User: The target is segregation and condensation protein B from Veillonellaceae, possibly a single domain: MRGLSRLAALLEAFLFVKGDPVTMEELVSTLKENPDEIEKALALLKERYGKDDSGITLHETGAGWSLATKKEYDAWLTETLGKQTPLSGAALETLAVIAMKEPVTRAEIEKIRGVSAGRILAALLEKELVEERGRLEVPGRPILYGTTKQFLKCTGLSSVSELKMKWAHAPDEGELF
The starting minibinder is: MTLEEARRRVEEYYERGERLAAEARSLEEQFRIIFRSLRKYGYVAYEYLKENGEFPEGDRFGRRMKKAYLLWEMAR

A model of the two together, with the target as the first chain:
């Protein structure tokens, strides 16, 4: 086994090159270390990045671990490098429906939203925010849709369950958006 | 609550949510804004139905409230 500091350095390098979230299973396979040692190395990186002299942080989601820029720099980075292409309100509403009802058919989405979902589903699939999760076993065998690891990464959720738990509470009457 | 109050609150939440989401700089912020907007909007529809027993028939706002209620009910 490597020393903890050396393991953390390898982990940092791997996460940096990878870019996309990495699961514990992949980390074990790649680094050839047991999960307990990898967790210690992750904790060391998280502590290191927690200081205000780092522009990056360790980001943990349902898709795994990744390196990300700190949220306090989002405005500056967007201004300097250009903003991301935003989704329309209709696309965001559809994405929320899928996240809450997954696995869900197009027909169910359309029933809830009251409008056709074809173009919006195509766009969400292209952006890899949703995926096909098989087919419902009824006549017609319609496609089932669900959210992806990319969705969790982009929304900062640890899991889709986190969204449902937050939705169960009565909203604050204030104007907090 | 009265129909006019429900209309004012739902329209306020919907329009404000759309405006803020369009100005957001990340998908995380966009999604959070729309999700909170849907919660407020759906909760107003839920309160209206609970107090009045039905949504207004035959107009666009009544159909909008029914949709909002379905979204809220689906989530709970």
């Amino acid at each position: 086994m490597r020393g903890l500091s050396r393991l953390a350095a390898l982990l940092e390098a791997f996460l940096f090159v990878k870019g996309d979230p990495v699961t514990m299973e992949e980390l074990v396979s790649t680094l050839k270390e047991n999960p307990d040692e990898i967790e210690k190395a992750l904790a060391l990186l998280k502590e290191r990045y927690g200081k205000d002299d780092s522009g990056i942080t360790l980001h943990e989601t349902g898709a795994g671990w990744s390196l990300a820029t700190k949220k306090e720099y989002d405005a500056w980075l967007t201004e300097t490098l250009g903003k991301q292409t935003p989704l329309s309100g209709a696309a965001l509403e559809t994405l929320a429906v899928i996240a809450m009802k997954e696995p869900v058919t197009r027909a169910e989405i359309e029933k809830i939203r009251g409008v056709s979902a074809g173009r919006i589903l195509a766009a969400l699939l292209e952006k890899e925010l949703v995926e096909e999760r098989g087919r419902l076993e009824v006549p017609g065998r319609p496609i089932l849709y669900g959210t992806t690891k990319q969705f969790l990464k982009c929304t900062g959720l640890s899991s889709v369950s986190e969204l449902k738990m937050k939705w169960a509470h009565a909203p604050d009457e204030g104007e907090l958006f | 609550m009265t129909l006019e109050e429900a209309r004012r609150r739902v329209e306020e939440y919907y329009e404000r949510g759309e405006r803020l989401a369009a100005e957001a700089r990340s998908l995380e912020e966009q999604f959070r804004i729309i999700f909170r907007s849907l919660r407020k909007y759906g909760y107003v529809a839920y309160e209206y139905l609970k107090e009045n027993g039905e949504f207004p028939e035959g107009d666009r706002f009544g159909r909008r409230m029914k949709k909002a209620y379905l979204l809220w009910e689906m989530a709970r």
Where do they meet?

Model: The binder's second and third helices lie against a largely helical target surface, with hydrophobic residues such as Leu92, Met100, Phe151 and Trp167 and charged ones such as Glu93. All structures and outcomes here are computed, with no experimental confirmation.

User: Is changing the binder's leucine 27 to glutamine and leucine 71 to histidine an upgrade?

Model: No, it's a large predicted downgrade, with no reliable bound structure. Leu27, on helix 2, rests against target Leu87, Leu129 and Cys154, while Leu71, on helix 3, meets target Ile112. Polar replacements probably suit these greasy surfaces poorly. The start remains the current lead.

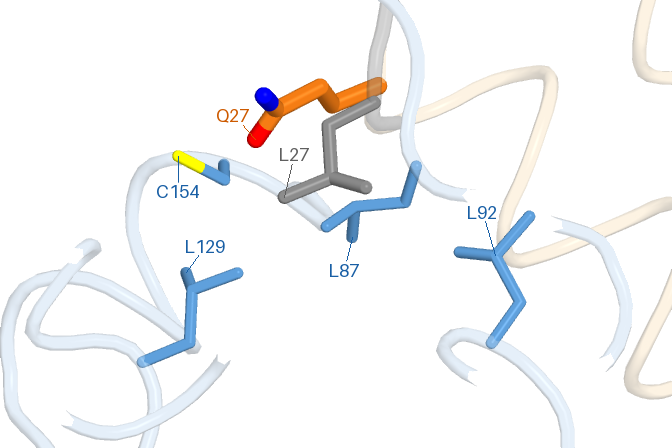
Leucine 27 to glutamine near target Leu87, Leu129 and Cys154, with the old side chain gray, the new orange and target residues blue. The close-ups each come from a single predicted structure, whose polar contacts are dashed; only those that persist from model to model count as bonds in the text.

User: Is a mutant with arginine 39 to methionine, lysine 40 to leucine and lysine 67 to tyrosine worse at binding?

Model: No, it's predicted to be better, and becomes the current lead. On helix 2, Met39 and Leu40 trade hydrogen bonds to the target's backbone for packing on its Ala168, Pro171 and Leu176. On helix 3, Tyr67 replaces a salt bridge to target Glu93 with a hydrogen bond and adds target Val97 and Ile112. Extra nonpolar contact may explain the shared gain.

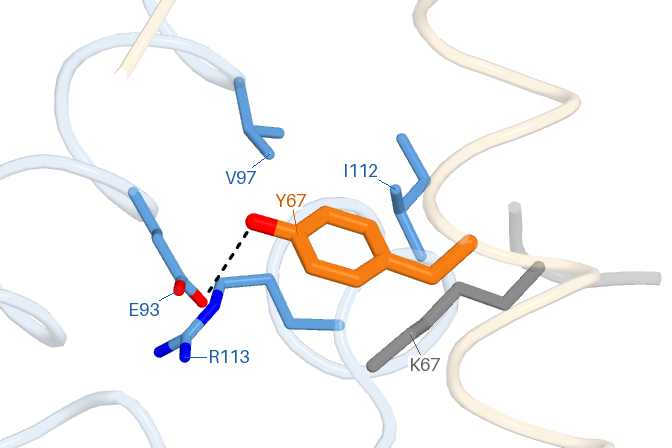
Lysine 67 to tyrosine beside target Glu93, Val97, Ile112 and Arg113.

User: Will tyrosine 14 to lysine and glutamine 30 to leucine let the binder engage more strongly?

Model: No, about as strongly in the model, so the lead stands. Binder position 14, on helix 1, loses its hydrogen bond to target Glu93. Position 30, on helix 2, gives up target Pro86 and Leu87 and only grazes Leu92. New hydrogen bonds from binder Arg36 to the target's backbone may compensate.

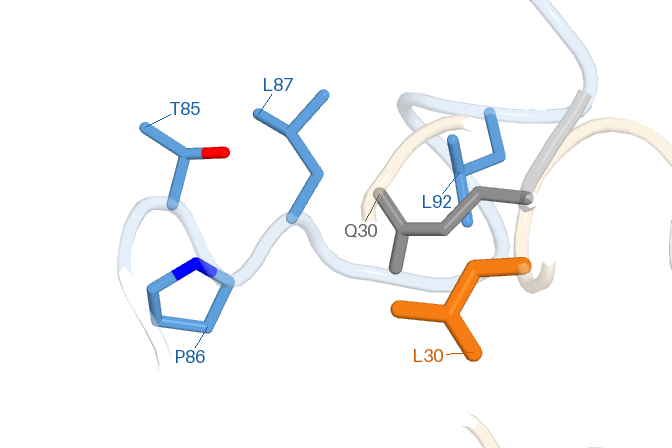
Glutamine 30 to leucine near target Pro86, Leu87 and Leu92.

User: Would tyrosine 14 to asparagine, alanine 21 to proline and glutamine 30 to methionine hurt binding?

Model: Yes, they're predicted to hurt. Met30 keeps target Leu92, but the hydrogen bonds from positions 14 and 30 disappear. The previous mutant tolerates similar losses, so suspicion falls on Pro21, which makes no lasting target contact but could distort helix 1.

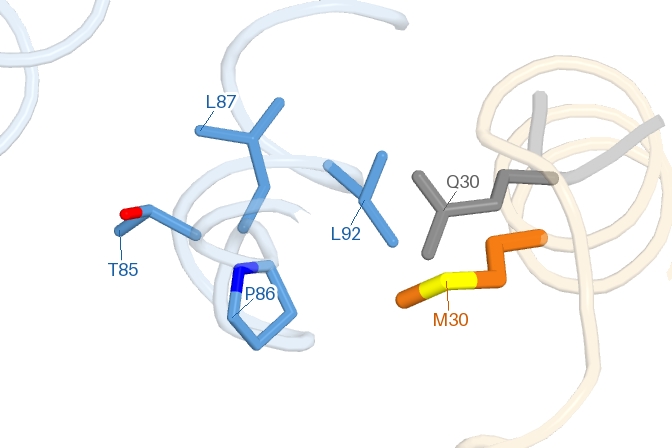
Glutamine 30 to methionine near target Pro86, Leu87 and Leu92.

User: Could phenylalanine 31 to arginine and serine 37 to valine give a tighter hold?

Model: No, a far looser predicted hold, with no dependable placement. Both lie on helix 2, where Ser37 just brushes target Leu176 and Phe31 fills a pocket including target Leu95, Phe151, Leu163 and Trp167. Putting a charge in that pocket is the likelier problem.

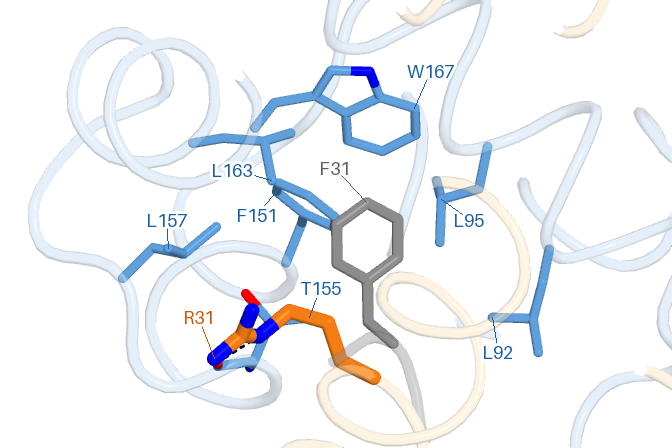
Phenylalanine 31 to arginine among target Leu95, Phe151, Leu163 and Trp167.

User: Should arginine 16 to phenylalanine, glutamine 30 to arginine and phenylalanine 31 to proline be avoided?

Model: Together, yes: predicted binding drops sharply and the complex becomes uncertain. In the lead, Arg16 on helix 1 touches target Phe177, and Gln30 bonds to the backbone of target Leu87. Pro31 is the main suspect, since it removes the pocket-filling ring and may kink helix 2.

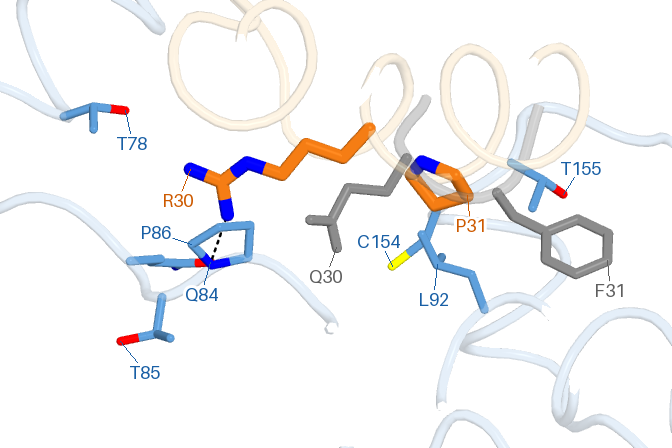
Phenylalanine 31 to proline and glutamine 30 to arginine near target Pro86, Leu92 and Thr155.

User: Is leucine 27 to isoleucine with leucine 40 to valine an upgrade over the current lead?

Model: No, it's predicted to be a sideways move, and isn't kept. Ile27 retains target Leu87 and Cys154 but loses Leu129, while Val40 still meets target Pro171 and Leu176. Both spots seem to accept another branched hydrophobic side chain.

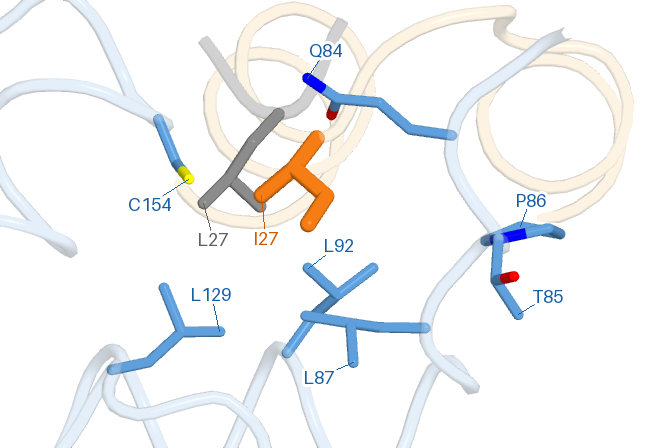
Leucine 27 to isoleucine beside target Leu87, Leu129 and Cys154.

User: Is a mutant with glutamate 28 to arginine, glutamine 30 to alanine and arginine 36 to glutamate worse at binding?

Model: No, it's computed to be comparable, and the lead stays. All three sit on helix 2. Arg28 approaches the target's like-charged Lys71 but keeps the backbone hydrogen bond to target Cys154, which needs no particular side chain. Ala30 sheds most of glutamine's contacts. Position 36 switches salt bridges from target Glu175 to Lys166, perhaps cushioning the charge reversal.

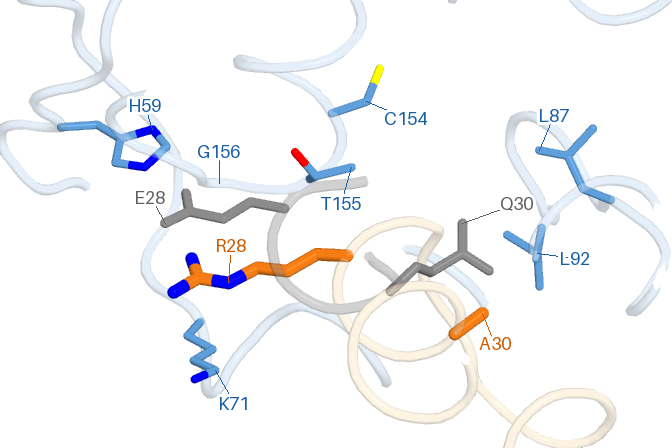
Glutamate 28 to arginine and glutamine 30 to alanine near target Lys71, Leu92 and Cys154.

User: Will leucine 27 to aspartate and serine 37 to methionine make it engage more strongly?

Model: No, far less strongly by prediction, and the model finds no convincing arrangement. Aspartate would bring a charge to the target's Leu87 and Leu129 patch, plausibly a costly mismatch. The bulkier Met37, replacing a serine that skims target Leu176, could also contribute.

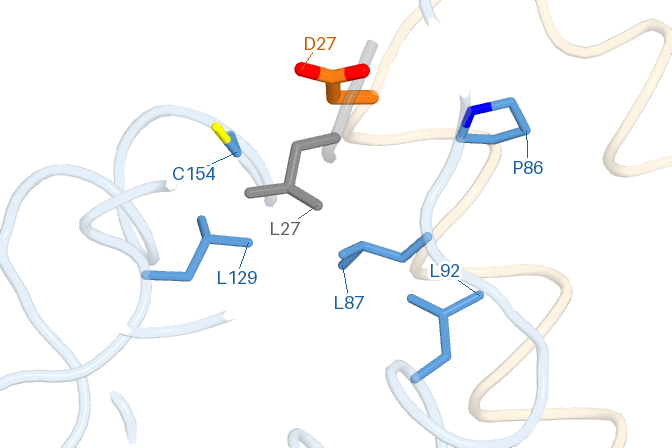
Leucine 27 to aspartate near target Leu87, Leu129 and Cys154.

User: Would arginine 25 to proline and tyrosine 67 to leucine hurt how it sticks?

Model: No, they should help, according to the prediction, and this mutant becomes the current lead. In the loop before helix 2, Arg25 hardly reaches target Thr78, whereas Pro25 nestles against target Asp74 and may stiffen the turn. Leu67 leans on target Glu93, losing tyrosine's hydrogen bond and other contacts, while binder Arg63 picks up target Gly114. These contacts don't clearly explain the gain.

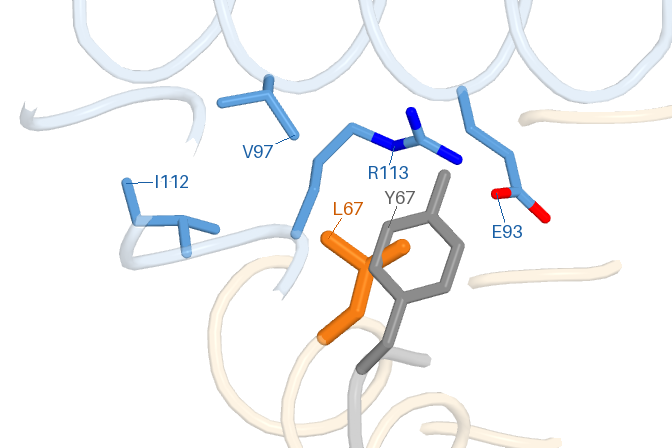
Tyrosine 67 to leucine near target Glu93, Val97, Ile112 and Arg113.

User: Could glutamine 30 to asparagine and alanine 75 to valine tighten the hold?

Model: No, the modelled hold is much looser. Asn30 touches target Leu92 just as glutamine does. On helix 3, Val75 presses on target Lys164 and Ala168, which alanine only skims, and binder Met74 loses its backbone hydrogen bond to that lysine. Valine may crowd this spot, though the mutations aren't tested separately.

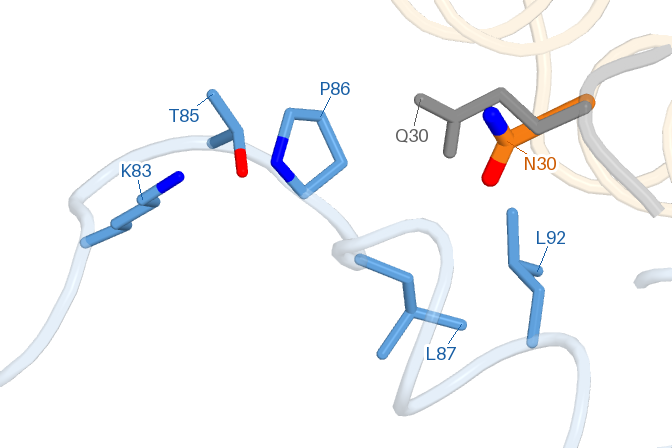
Glutamine 30 to asparagine near target Pro86, Leu87 and Leu92.

User: Should alanine 22 to arginine, phenylalanine 31 to arginine and leucine 71 to arginine be avoided?

Model: As a set, yes: predicted binding falls steeply, leaving no trustworthy complex. Ala22, on helix 1, makes a backbone hydrogen bond with target Lys83. Phe31 occupies its pocket, and Leu71 now covers target Ala96, Val97 and Met100. Charges at those two nonpolar sites probably do the most harm.

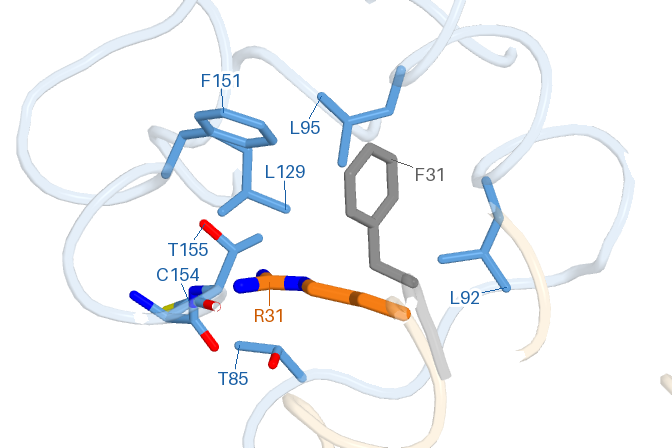
Phenylalanine 31 to arginine, laid onto the earlier design's pose, near target Leu92, Leu95 and Phe151.

User: Is tyrosine 13 to threonine with arginine 16 to glutamine and serine 37 to glutamine an upgrade?

Model: No, it's a predicted downgrade. Tyr13, on helix 1, lies against target Glu173 and hydrogen-bonds to it, and the shorter threonine does neither. Gln16 keeps target Phe177, although binder Leu20 loses it, and Gln37 makes no lasting contact. A weaker grip on the target's tail may be responsible.

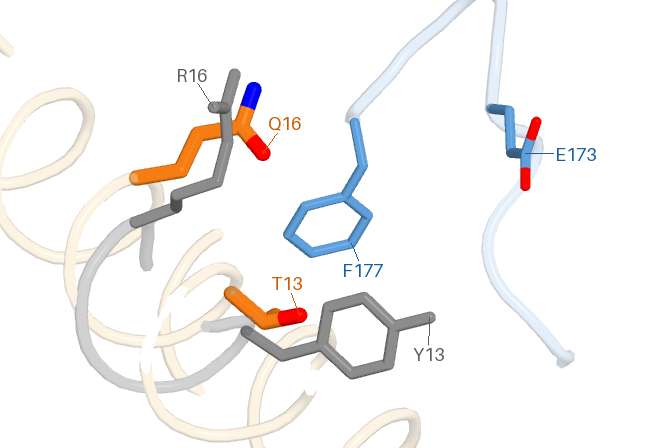
Arginine 16 to glutamine and tyrosine 13 to threonine near target Glu173 and Phe177.

User: Is a mutant with leucine 20 to isoleucine, glutamate 29 to aspartate and leucine 67 to histidine worse at binding?

Model: Yes, it's predicted to be worse. Ile20, on helix 1, keeps target Phe177. Asp29, on helix 2, exchanges an unfavorable approach to target Asp74 for a salt bridge with target Lys71. His67 shifts from target Glu93 to Ile112, Arg113 and Gly114, adding a hydrogen bond. These contacts look favorable and leave the decline unexplained.

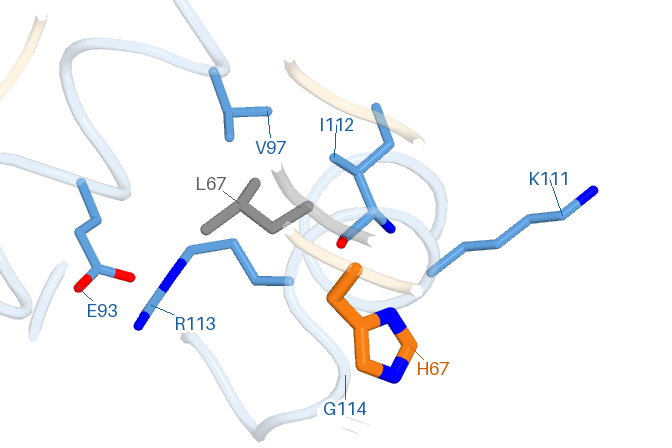
Leucine 67 to histidine near target Glu93, Ile112, Arg113 and Gly114.

User: Will tyrosine 13 to asparagine, phenylalanine 31 to methionine and leucine 38 to phenylalanine strengthen engagement?

Model: No, predicted engagement is much weaker. Asn13 loses target Glu173, while Phe38, on helix 2, makes fuller contact with target Glu93. Met31 stays in the pocket but misses target Leu92, Thr155 and Leu163. Hydrophobicity alone may not replace the ring, though the other mutations could share the blame.

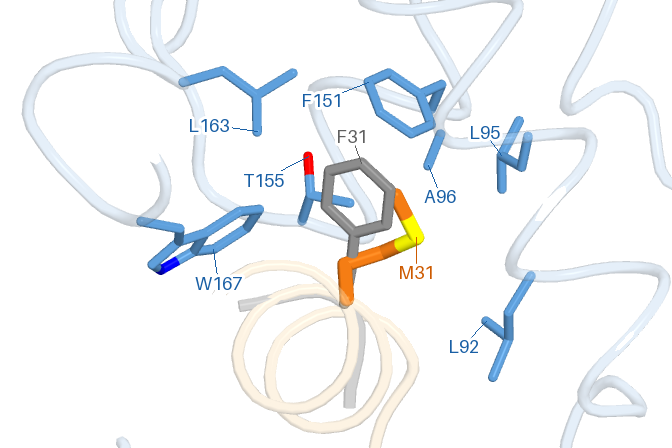
Phenylalanine 31 to methionine among target Leu92, Leu95, Phe151 and Trp167.

User: Which design comes out best?

Model: The current lead, with Pro25, Met39, Leu40 and Leu67, has a confidently modelled interface and far better predicted binding than the start: MTLEEARRRVEEYYERGERLAAEAPSLEEQFRIIFRSLMLYGYVAYEYLKENGEFPEGDRFGRRMKLAYLLWEMAR

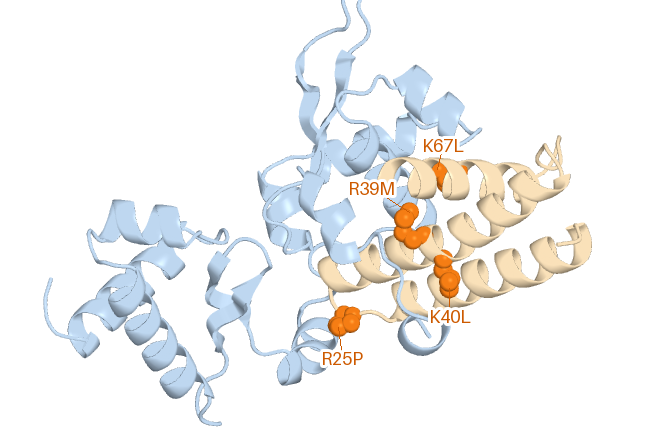
The whole final complex, target pale blue and binder pale orange, with side chains that differ from the start as orange spheres.

User: What does this target want from a binder?

Model: The predictions favor a hydrophobic center: phenylalanine at binder position 31 in the target's Leu95, Phe151 and Trp167 pocket, leucine or isoleucine at 27 against target Leu87, and Phe35 and Leu71 against target Met100. Around it, they favor nonpolar residues at 39 and 40, Tyr13 reaching target Glu173, Pro25 paired with Leu67, and a small Ala75. Binder positions 14, 28, 30 and 36 appear more forgiving. The predictions argue against polar or charged residues at 27, 31 and 71, and against proline within the helices. Because every mutant combines mutations, each single-position preference remains an inference.